Biochemist: The target is a RidA family protein from Alphaproteobacteria: MKNTAQMRAVNPADINIPNISQAVLVESGKLLFLSGHVPLREDGSIAGPSLEDQLEQAFLNLKATLHAADADFSNVARMTIYIRNLSTTDLAIIRAVRDRHIHHRRPPASALIGVAELYNPDVRVEIDAIAAIA

The starting nanobody, numbered sequentially along its chain, is: QVQLVESGGGLVQAGGSLRLSCAASGYISSIYQMGWYRQAPGKERELVAGISIGDGLTYYADSVKGRFTISRDNAKNTVYLQMNSLKPEDTAVYYCAAFIVGFGFAEYWGQGTQVTVSS

Computed backbone of the complex, before any changes:
Amino acid sequence: MKNTAQMRAVNPADINIPNISQAVLVESGKLLFLSGHVPLREDGSIAGPSLEDQLEQAFLNLKATLHAADADFSNVARMTIYIRNLSTTDLAIIRAVRDRHIHHRRPPASALIGVAELYNPDVRVEIDAIAAIA
Amino acid sequence: QVQLVESGGGLVQAGGSLRLSCAASGYISSIYQMGWYRQAPGKERELVAGISIGDGLTYYADSVKGRFTISRDNAKNTVYLQMNSLKPEDTAVYYCAAFIVGFGFAEYWGQGTQVTVSS
Repeated sequence: MKNTAQMRAVNPADINIPNISQAVLVESGKLLFLSGHVPLREDGSIAGPSLEDQLEQAFLNLKATLHAADADFSNVARMTIYIRNLSTTDLAIIRAVRDRHIHHRRPPASALIGVAELYNPDVRVEIDAIAAIA
Repeated sequence: QVQLVESGGGLVQAGGSLRLSCAASGYISSIYQMGWYRQAPGKERELVAGISIGDGLTYYADSVKGRFTISRDNAKNTVYLQMNSLKPEDTAVYYCAAFIVGFGFAEYWGQGTQVTVSS
């Protein structure tokens, strides 16, 4: 067990969305605010061009930042995924890749947001997060 | 919750046409996008076509562009997939999916309808 903060999911009684908490209450620990992560490889190239490859790389980059704080995805309280051109995007790919990385027993609070542009025209996805650590 | 019911599948000869329907019911006001996916035996489920409910924009897998058309009947909360120039490789179970906003993002799937294209 790397870092353990006290967190719990808070959901209205009749709301049950798989792999999403409506809220996550951080009851103890320190907050770690993660920058937006884009699908850059270690050599500076942009992953892809497929959305799935970009999502996977962005999650791997997020994982590396969590590991630098001795944390992992079980520490993530909230996650926001920004997608360029969301209205013409295969949303099932987003859920499939996300669900391979998140903590399932207490899933993060989540937002999925369509944006007009990200910093580079070849970038289709950016992900930020807030985590809680001991 | 959202319920999705597909219909229109069946057996057709190569070069033929079929029209699939997906009727949505239940909590439909927050559906952001609907789409058709397919799964052939031994393969992963893949996108066929999608339509954004708000702006009506459509998108397609490369393998079906020019042959398949997705459309929506606003009054009936139904999406359609017109499949023309069918090929044996289009043989699959076709699933309707709805993607919801408002409480995070969620997905709902229909039961699937079989499409079989014989040579």

Structural biologist: Every structure and binding effect discussed here is computed, not measured.

Biochemist: What happens when the nanobody's serine 52, in CDR2, changes to threonine?

Structural biologist: Predicted affinity rises. Ser52 rests against the target's Ser87, and threonine keeps that contact while adding a hydrogen bond to the Ser87 backbone. Its branched side chain may hold the hydroxyl in a better position. This becomes the working design.

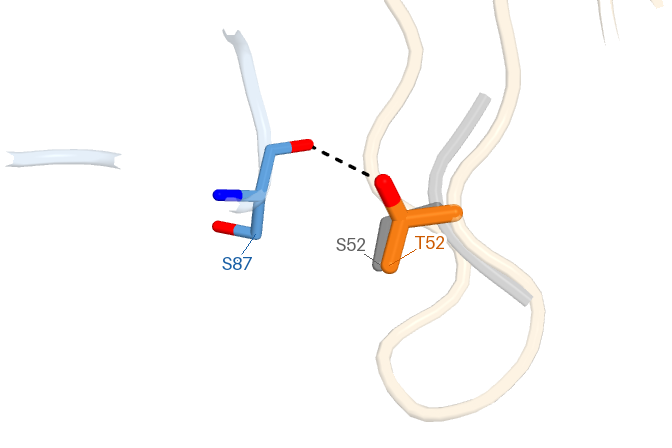
Serine 52 to threonine beside target Ser87, with the old side chain gray, the new one orange and target residues blue. These views use one predicted model apiece and draw its polar contacts as dashes; the text counts only contacts that most of the models share.

Biochemist: And glutamate 107 to glycine, in CDR3?

Structural biologist: Predicted affinity falls sharply. Glu107 lies against Arg95 on the target's helix, which glycine hardly reaches. The binder's Phe105 gains a backbone hydrogen bond to target Arg98, but its neighbor Ala106 loses target Ile17. Removing an acidic side chain beside arginine probably hurts, as might a looser loop.

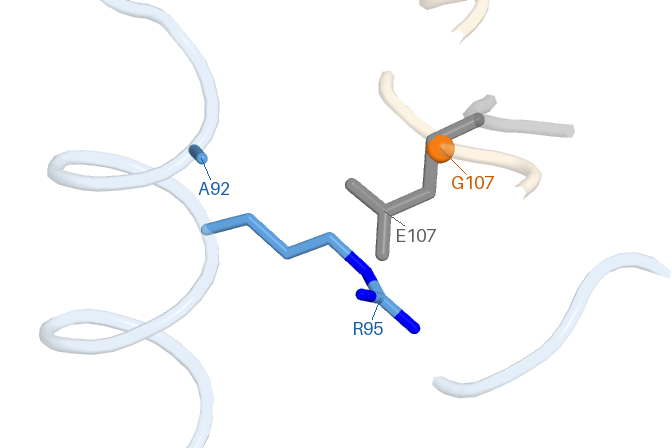
Glutamate 107 to glycine, with target Ala92 and Arg95.

Biochemist: What about phenylalanine 105 to tryptophan, also in CDR3?

Structural biologist: It is predicted to be strongly deleterious. Phe105 nestles among the target's Leu91, Ile94, Arg95 and Leu112. Tryptophan reaches Ile20 and Arg98 and bonds to Arg95 through its backbone, but leaves Leu91. The binder's Gln1 and Tyr32 also lose hydrogen bonds to the backbones of target Asp14 and Ser87, suggesting that the larger ring shifts the nanobody.

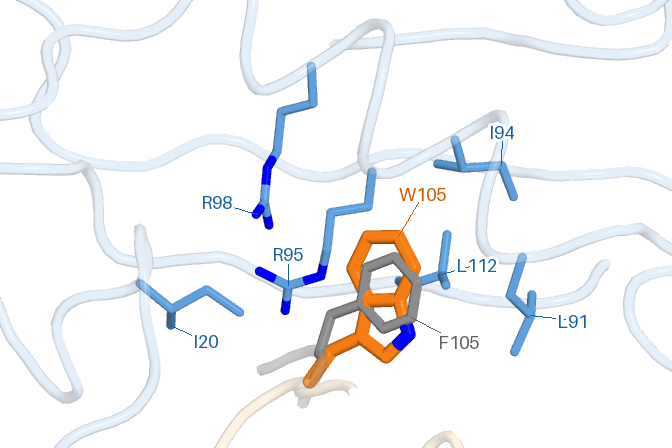
Phenylalanine 105 to tryptophan, with target Ile20, Leu91, Ile94, Arg95, Arg98 and Leu112.

Biochemist: Suppose we pair tyrosine 59 to histidine, in CDR2, with glycine 104 to glutamine, in CDR3.

Structural biologist: Predicted affinity falls. Histidine still lies against the target's Thr88 and Thr89, but lacks tyrosine's hydrogen bond to the Thr89 backbone. Gly104 only grazes the target, whereas glutamine presses on its Ile17. The binder's Phe103 loses target Ile15 and its backbone bond to Gln22, and binder Gln1 lets go of target Asp14. Either change could be responsible.

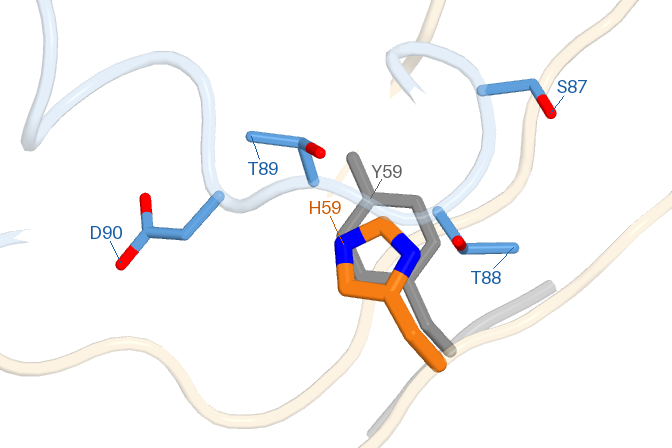
Tyrosine 59 to histidine, with target Ser87, Thr88, Thr89 and Asp90.

Biochemist: How does phenylalanine 99 to glutamine fare, in CDR3?

Structural biologist: Predicted affinity falls steeply. Phe99 covers Leu91 and Ala92 on the target's helix, and with glutamine the nanobody cannot be placed reliably. That nonpolar patch seems to need the broad, hydrophobic ring.

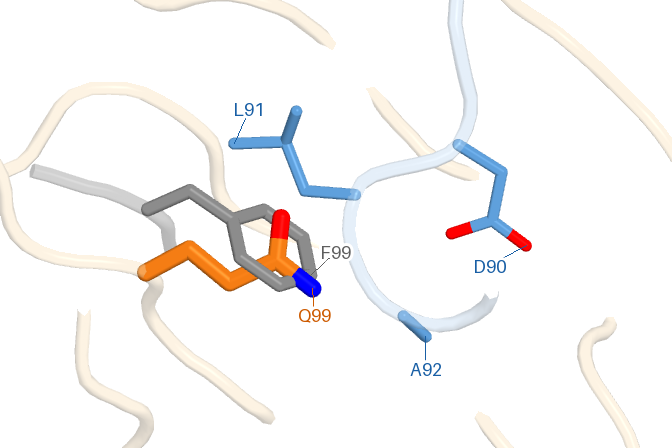
Phenylalanine 99 to glutamine, with target Asp90, Leu91 and Ala92.

Biochemist: And serine 30 to leucine, in CDR1, with glycine 102 to alanine, in CDR3?

Structural biologist: The pair is predicted to be beneficial, and both join the working design. Neither position touches the target consistently, before or after, so contacts don't explain the gain or tell us which change matters.

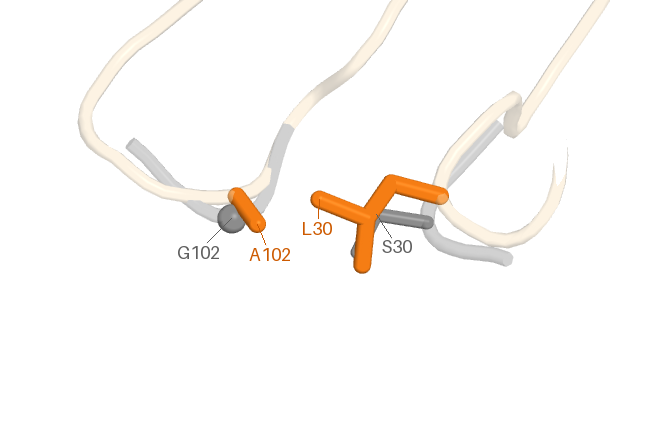
Serine 30 to leucine and glycine 102 to alanine, with no target residue near enough to draw.

Biochemist: What comes of serine 29 to aspartate, in CDR1, plus tyrosine 59 to phenylalanine?

Structural biologist: Predicted affinity rises, so both are carried forward. Position 29 has no lasting target contact as either residue. Phe59 keeps the ring against the target's Thr88 and Thr89 while giving up the hydrogen bond to Thr89. That bond appears dispensable, though neither change can take the credit alone.

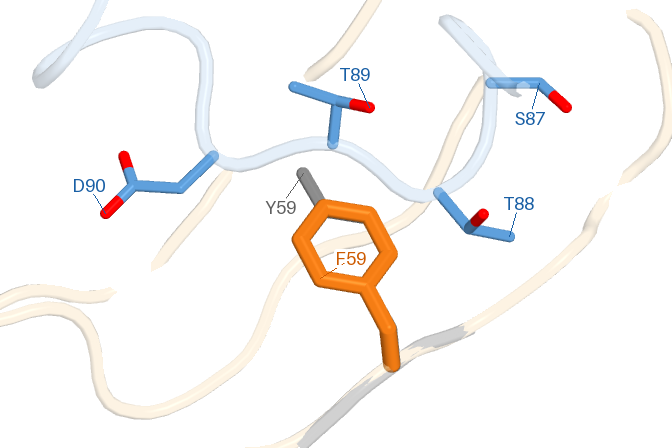
Tyrosine 59 to phenylalanine, with target Ser87, Thr88, Thr89 and Asp90.

Biochemist: Take phenylalanine 99 to isoleucine together with glycine 104 to serine.

Structural biologist: That is predicted to be severely deleterious, and no dependable binding arrangement emerges. The variant removes the ring over the target's Leu91 and Ala92 and adds a side chain where glycine skims its Ile20 and Ser110. The two effects cannot be separated.

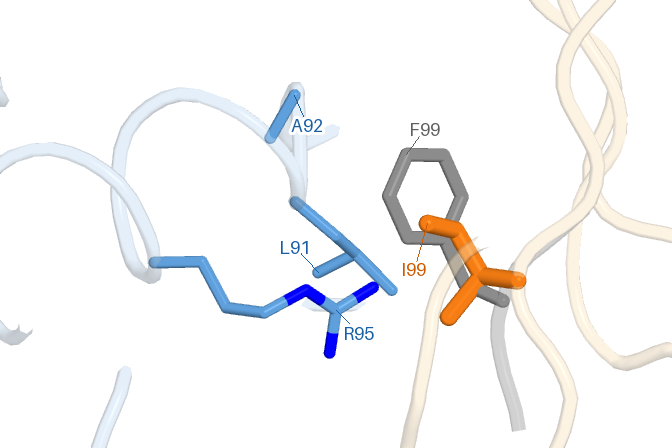
Phenylalanine 99 to isoleucine, with target Leu91, Ala92 and Arg95.

Biochemist: What does glycine 104 to tyrosine do alone?

Structural biologist: Predicted affinity falls a long way. Where glycine brushes the target's Ile20 and Ser110, tyrosine leans on its Gln22, and the binder's Phe103 loses its backbone hydrogen bond to that same residue. Glycine probably lets the loop approach closely or bend as it needs to.

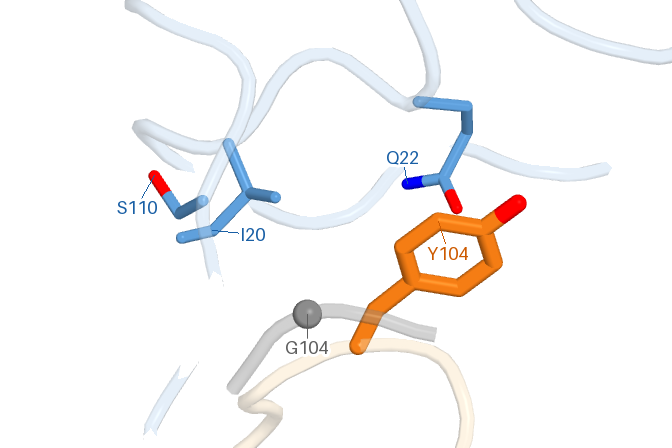
Glycine 104 to tyrosine, with target Ile20, Gln22 and Ser110.

Biochemist: How about tyrosine 32 to methionine, in CDR1, with phenylalanine 103 to tyrosine, in CDR3?

Structural biologist: This variant is predicted to be deleterious. Tyr32 sits against the target's Leu86, Ser87 and Leu91 and hydrogen-bonds to the Ser87 backbone; methionine retains only Leu86. Tyr103 keeps the backbone bond to target Gln22 and adds contact with Ile15. The losses point toward position 32, but this pair cannot settle it.

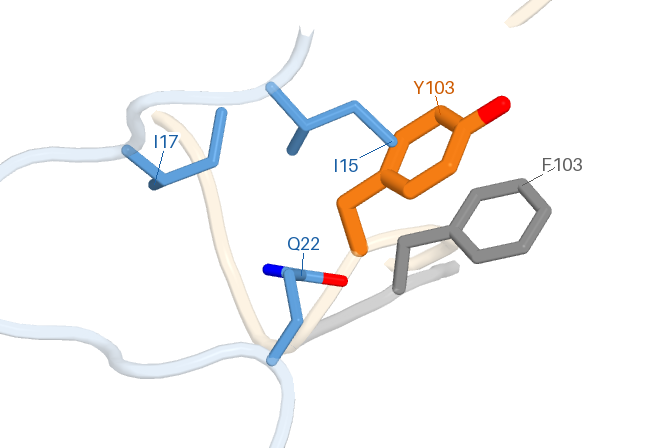
Phenylalanine 103 to tyrosine, with target Ile15, Ile17 and Gln22.

Biochemist: And phenylalanine 105 to tyrosine?

Structural biologist: Predicted affinity falls. Tyrosine keeps the backbone bond to target Arg95, reaches Ile20 and Ala111, and hydrogen-bonds to Arg98. Yet, like tryptophan, it leaves Leu91. A snug nonpolar fit there seems to be worth more than a wider reach.

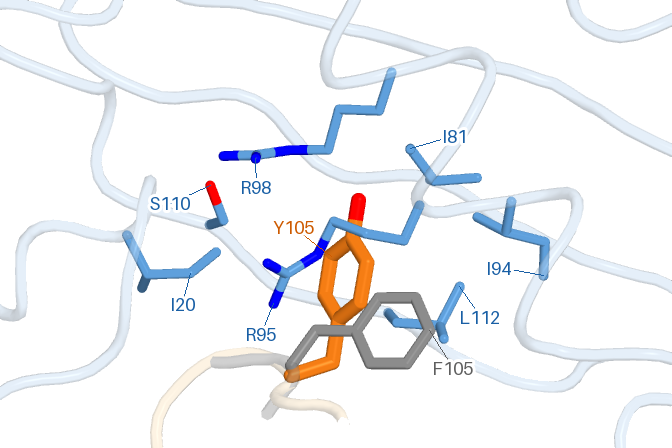
Phenylalanine 105 to tyrosine, with target Ile20, Ile81, Ile94, Arg95, Arg98, Ser110 and Leu112.

Biochemist: What is the result for phenylalanine 99 to leucine?

Structural biologist: A large fall in predicted affinity, with no trustworthy placement of the nanobody. Leucine is hydrophobic too, so covering the target's Leu91 and Ala92 probably depends on the ring's size and flat shape as well.

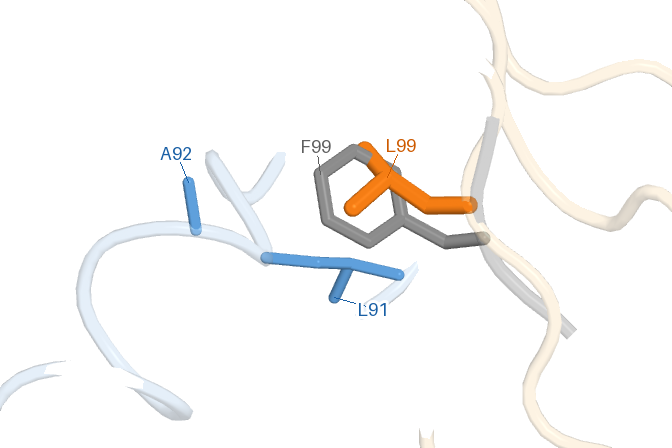
Phenylalanine 99 to leucine, with target Leu91 and Ala92.

Biochemist: And phenylalanine 99 to threonine?

Structural biologist: It is predicted to be highly deleterious. Threonine keeps target Leu91 and hydrogen-bonds to Arg95, but loses Ala92. The binder's Glu107 gains a salt bridge to Arg95, while its Tyr32 comes away from target Ser87 and its Phe105 loses the backbone bond to Arg95. The new polar contacts apparently cannot replace the ring's support.

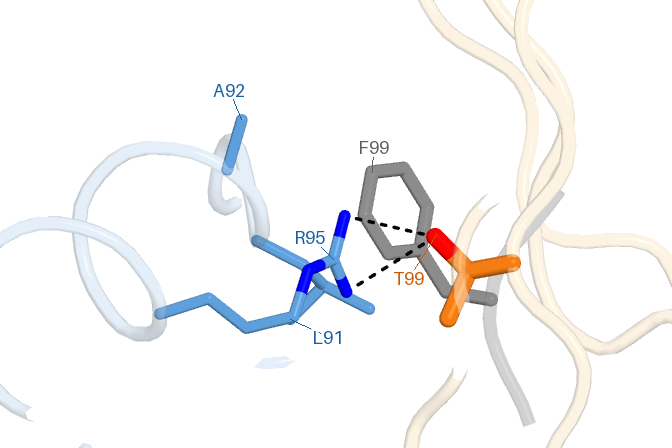
Phenylalanine 99 to threonine, with target Leu91, Ala92 and Arg95.

Biochemist: Consider valine 101 to methionine with glycine 104 to glutamine, both in CDR3.

Structural biologist: Predicted affinity falls substantially. Valine only grazes the target's Leu91 and Leu112, while methionine settles against Leu112. Gln104 meets target Ile17 and Ile20, but the binder's Phe103 again loses its bond to target Gln22. That recurring loss casts suspicion on position 104, though methionine may contribute.

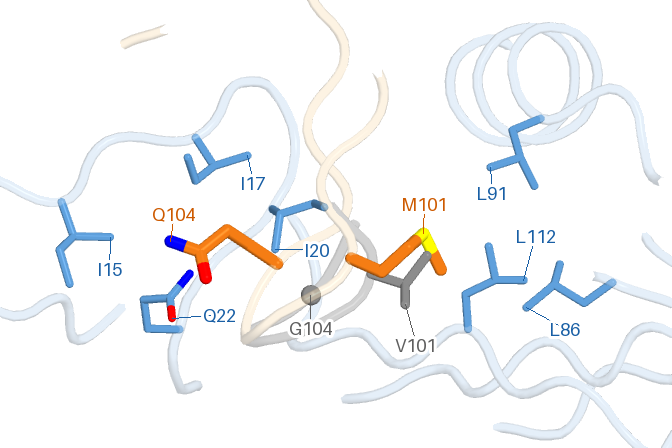
Glycine 104 to glutamine and valine 101 to methionine, with target Ile15, Ile17, Ile20, Gln22, Leu86, Leu91 and Leu112.

Biochemist: What about glutamine 33 to valine, in CDR1, with glutamate 107 to glutamine?

Structural biologist: Together they are predicted to be strongly deleterious, leaving the nanobody's position uncertain. Gln33 touches target Leu91 and hydrogen-bonds to the Thr89 backbone, a bond valine's side chain cannot make. Gln107 removes the negative charge beside target Arg95. Either loss could matter.

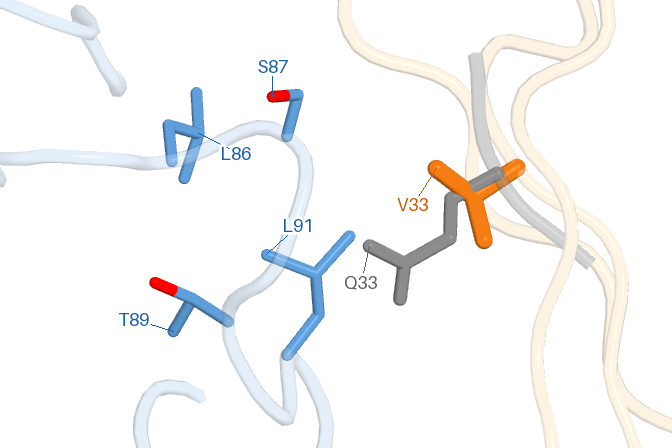
Glutamine 33 to valine, with target Leu86, Ser87, Thr89 and Leu91.

Biochemist: And tyrosine 32 to valine with alanine 106 to leucine, in CDR3?

Structural biologist: Predicted affinity falls sharply. Val32 gives up tyrosine's hold on the target's Leu86 and Ser87 and scarcely reaches Leu91. Leu106 adds target Pro18 to alanine's contact with Ile17, but the binder's Phe105 loses target Leu112. The shorter side chain, the bulkier one or both could be at fault.

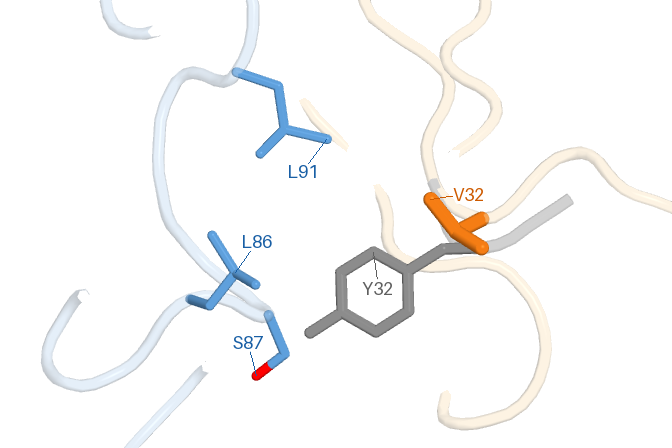
Tyrosine 32 to valine, with target Leu86, Ser87 and Leu91.

Biochemist: How does phenylalanine 103 to tyrosine do by itself?

Structural biologist: It is predicted to be neutral and is not kept. The backbone bond to target Gln22 survives, and the ring gains contact with Ile15 and Gln22, while the binder's Tyr32 sits less closely against target Ser87. This suggests that methionine 32 accounts for the earlier pair's decline.

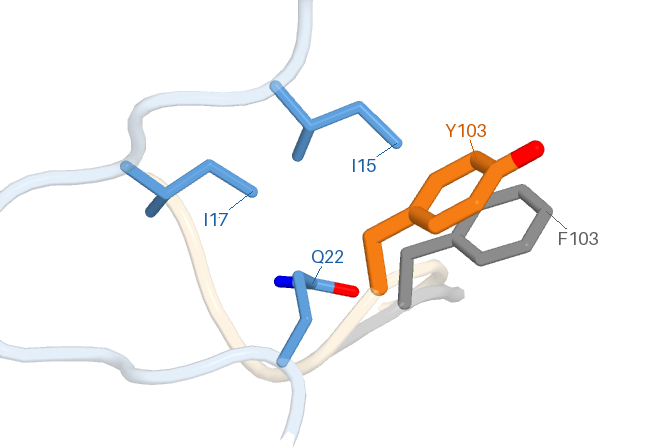
Phenylalanine 103 to tyrosine, with target Ile15, Ile17 and Gln22.

Biochemist: And aspartate 55 to tyrosine, in CDR2?

Structural biologist: Predicted affinity is essentially unchanged, so aspartate stays. Its hydrogen bond to target Ser87 gives way to ring packing on the same residue, seemingly an even trade. The binder's Glu107 also comes near the like-charged target Asp99.

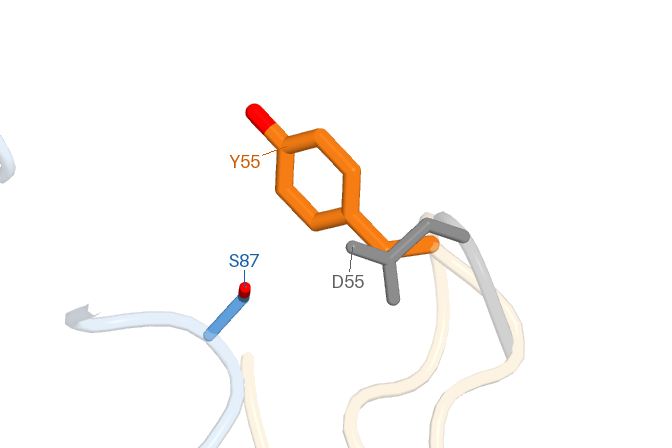
Aspartate 55 to tyrosine, with target Ser87.

Biochemist: Which design comes out best overall?

Structural biologist: The one combining serine 29 to aspartate, serine 30 to leucine, serine 52 to threonine, tyrosine 59 to phenylalanine and glycine 102 to alanine. Its predicted affinity is far above the start's, and its interface is modelled confidently. Its sequence is: QVQLVESGGGLVQAGGSLRLSCAASGYIDLIYQMGWYRQAPGKERELVAGITIGDGLTFYADSVKGRFTISRDNAKNTVYLQMNSLKPEDTAVYYCAAFIVAFGFAEYWGQGTQVTVSS

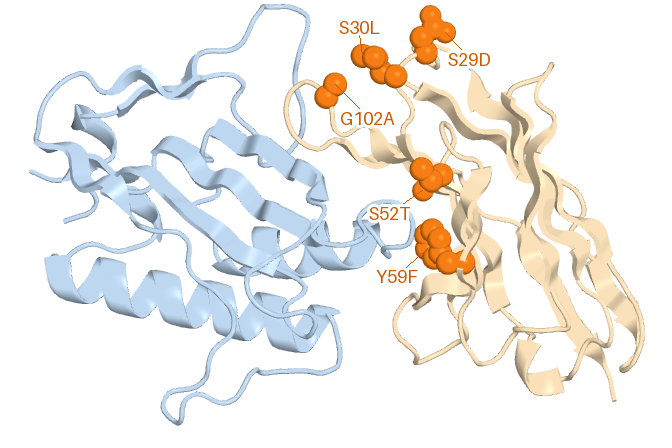
The whole final complex, with the target pale blue, the binder pale orange and side chains that differ from the start as orange spheres.

Biochemist: So what does this target want from a binder?

Structural biologist: The predictions favor phenylalanine at binder positions 99 and 105, covering the nonpolar surface around the target's Leu91, with an acidic Glu107 beside target Arg95. Along the target loop from Leu86 to Thr89, they favor the binder's Tyr32, Gln33 and Thr52 for hydrogen bonds to the backbone, and Phe59 for packing. The framework's Tyr37, Leu47 and Trp109 meet target Asp90 and Ala92, though their importance is untested.

Binder positions 55 and 103 tolerate tyrosine. The predictions argue against smaller side chains at 32 or 99, larger rings at 105, and replacing Gly104, where bulk appears to break the neighboring backbone bond to target Gln22. Extra contacts that displace these existing ones are best avoided.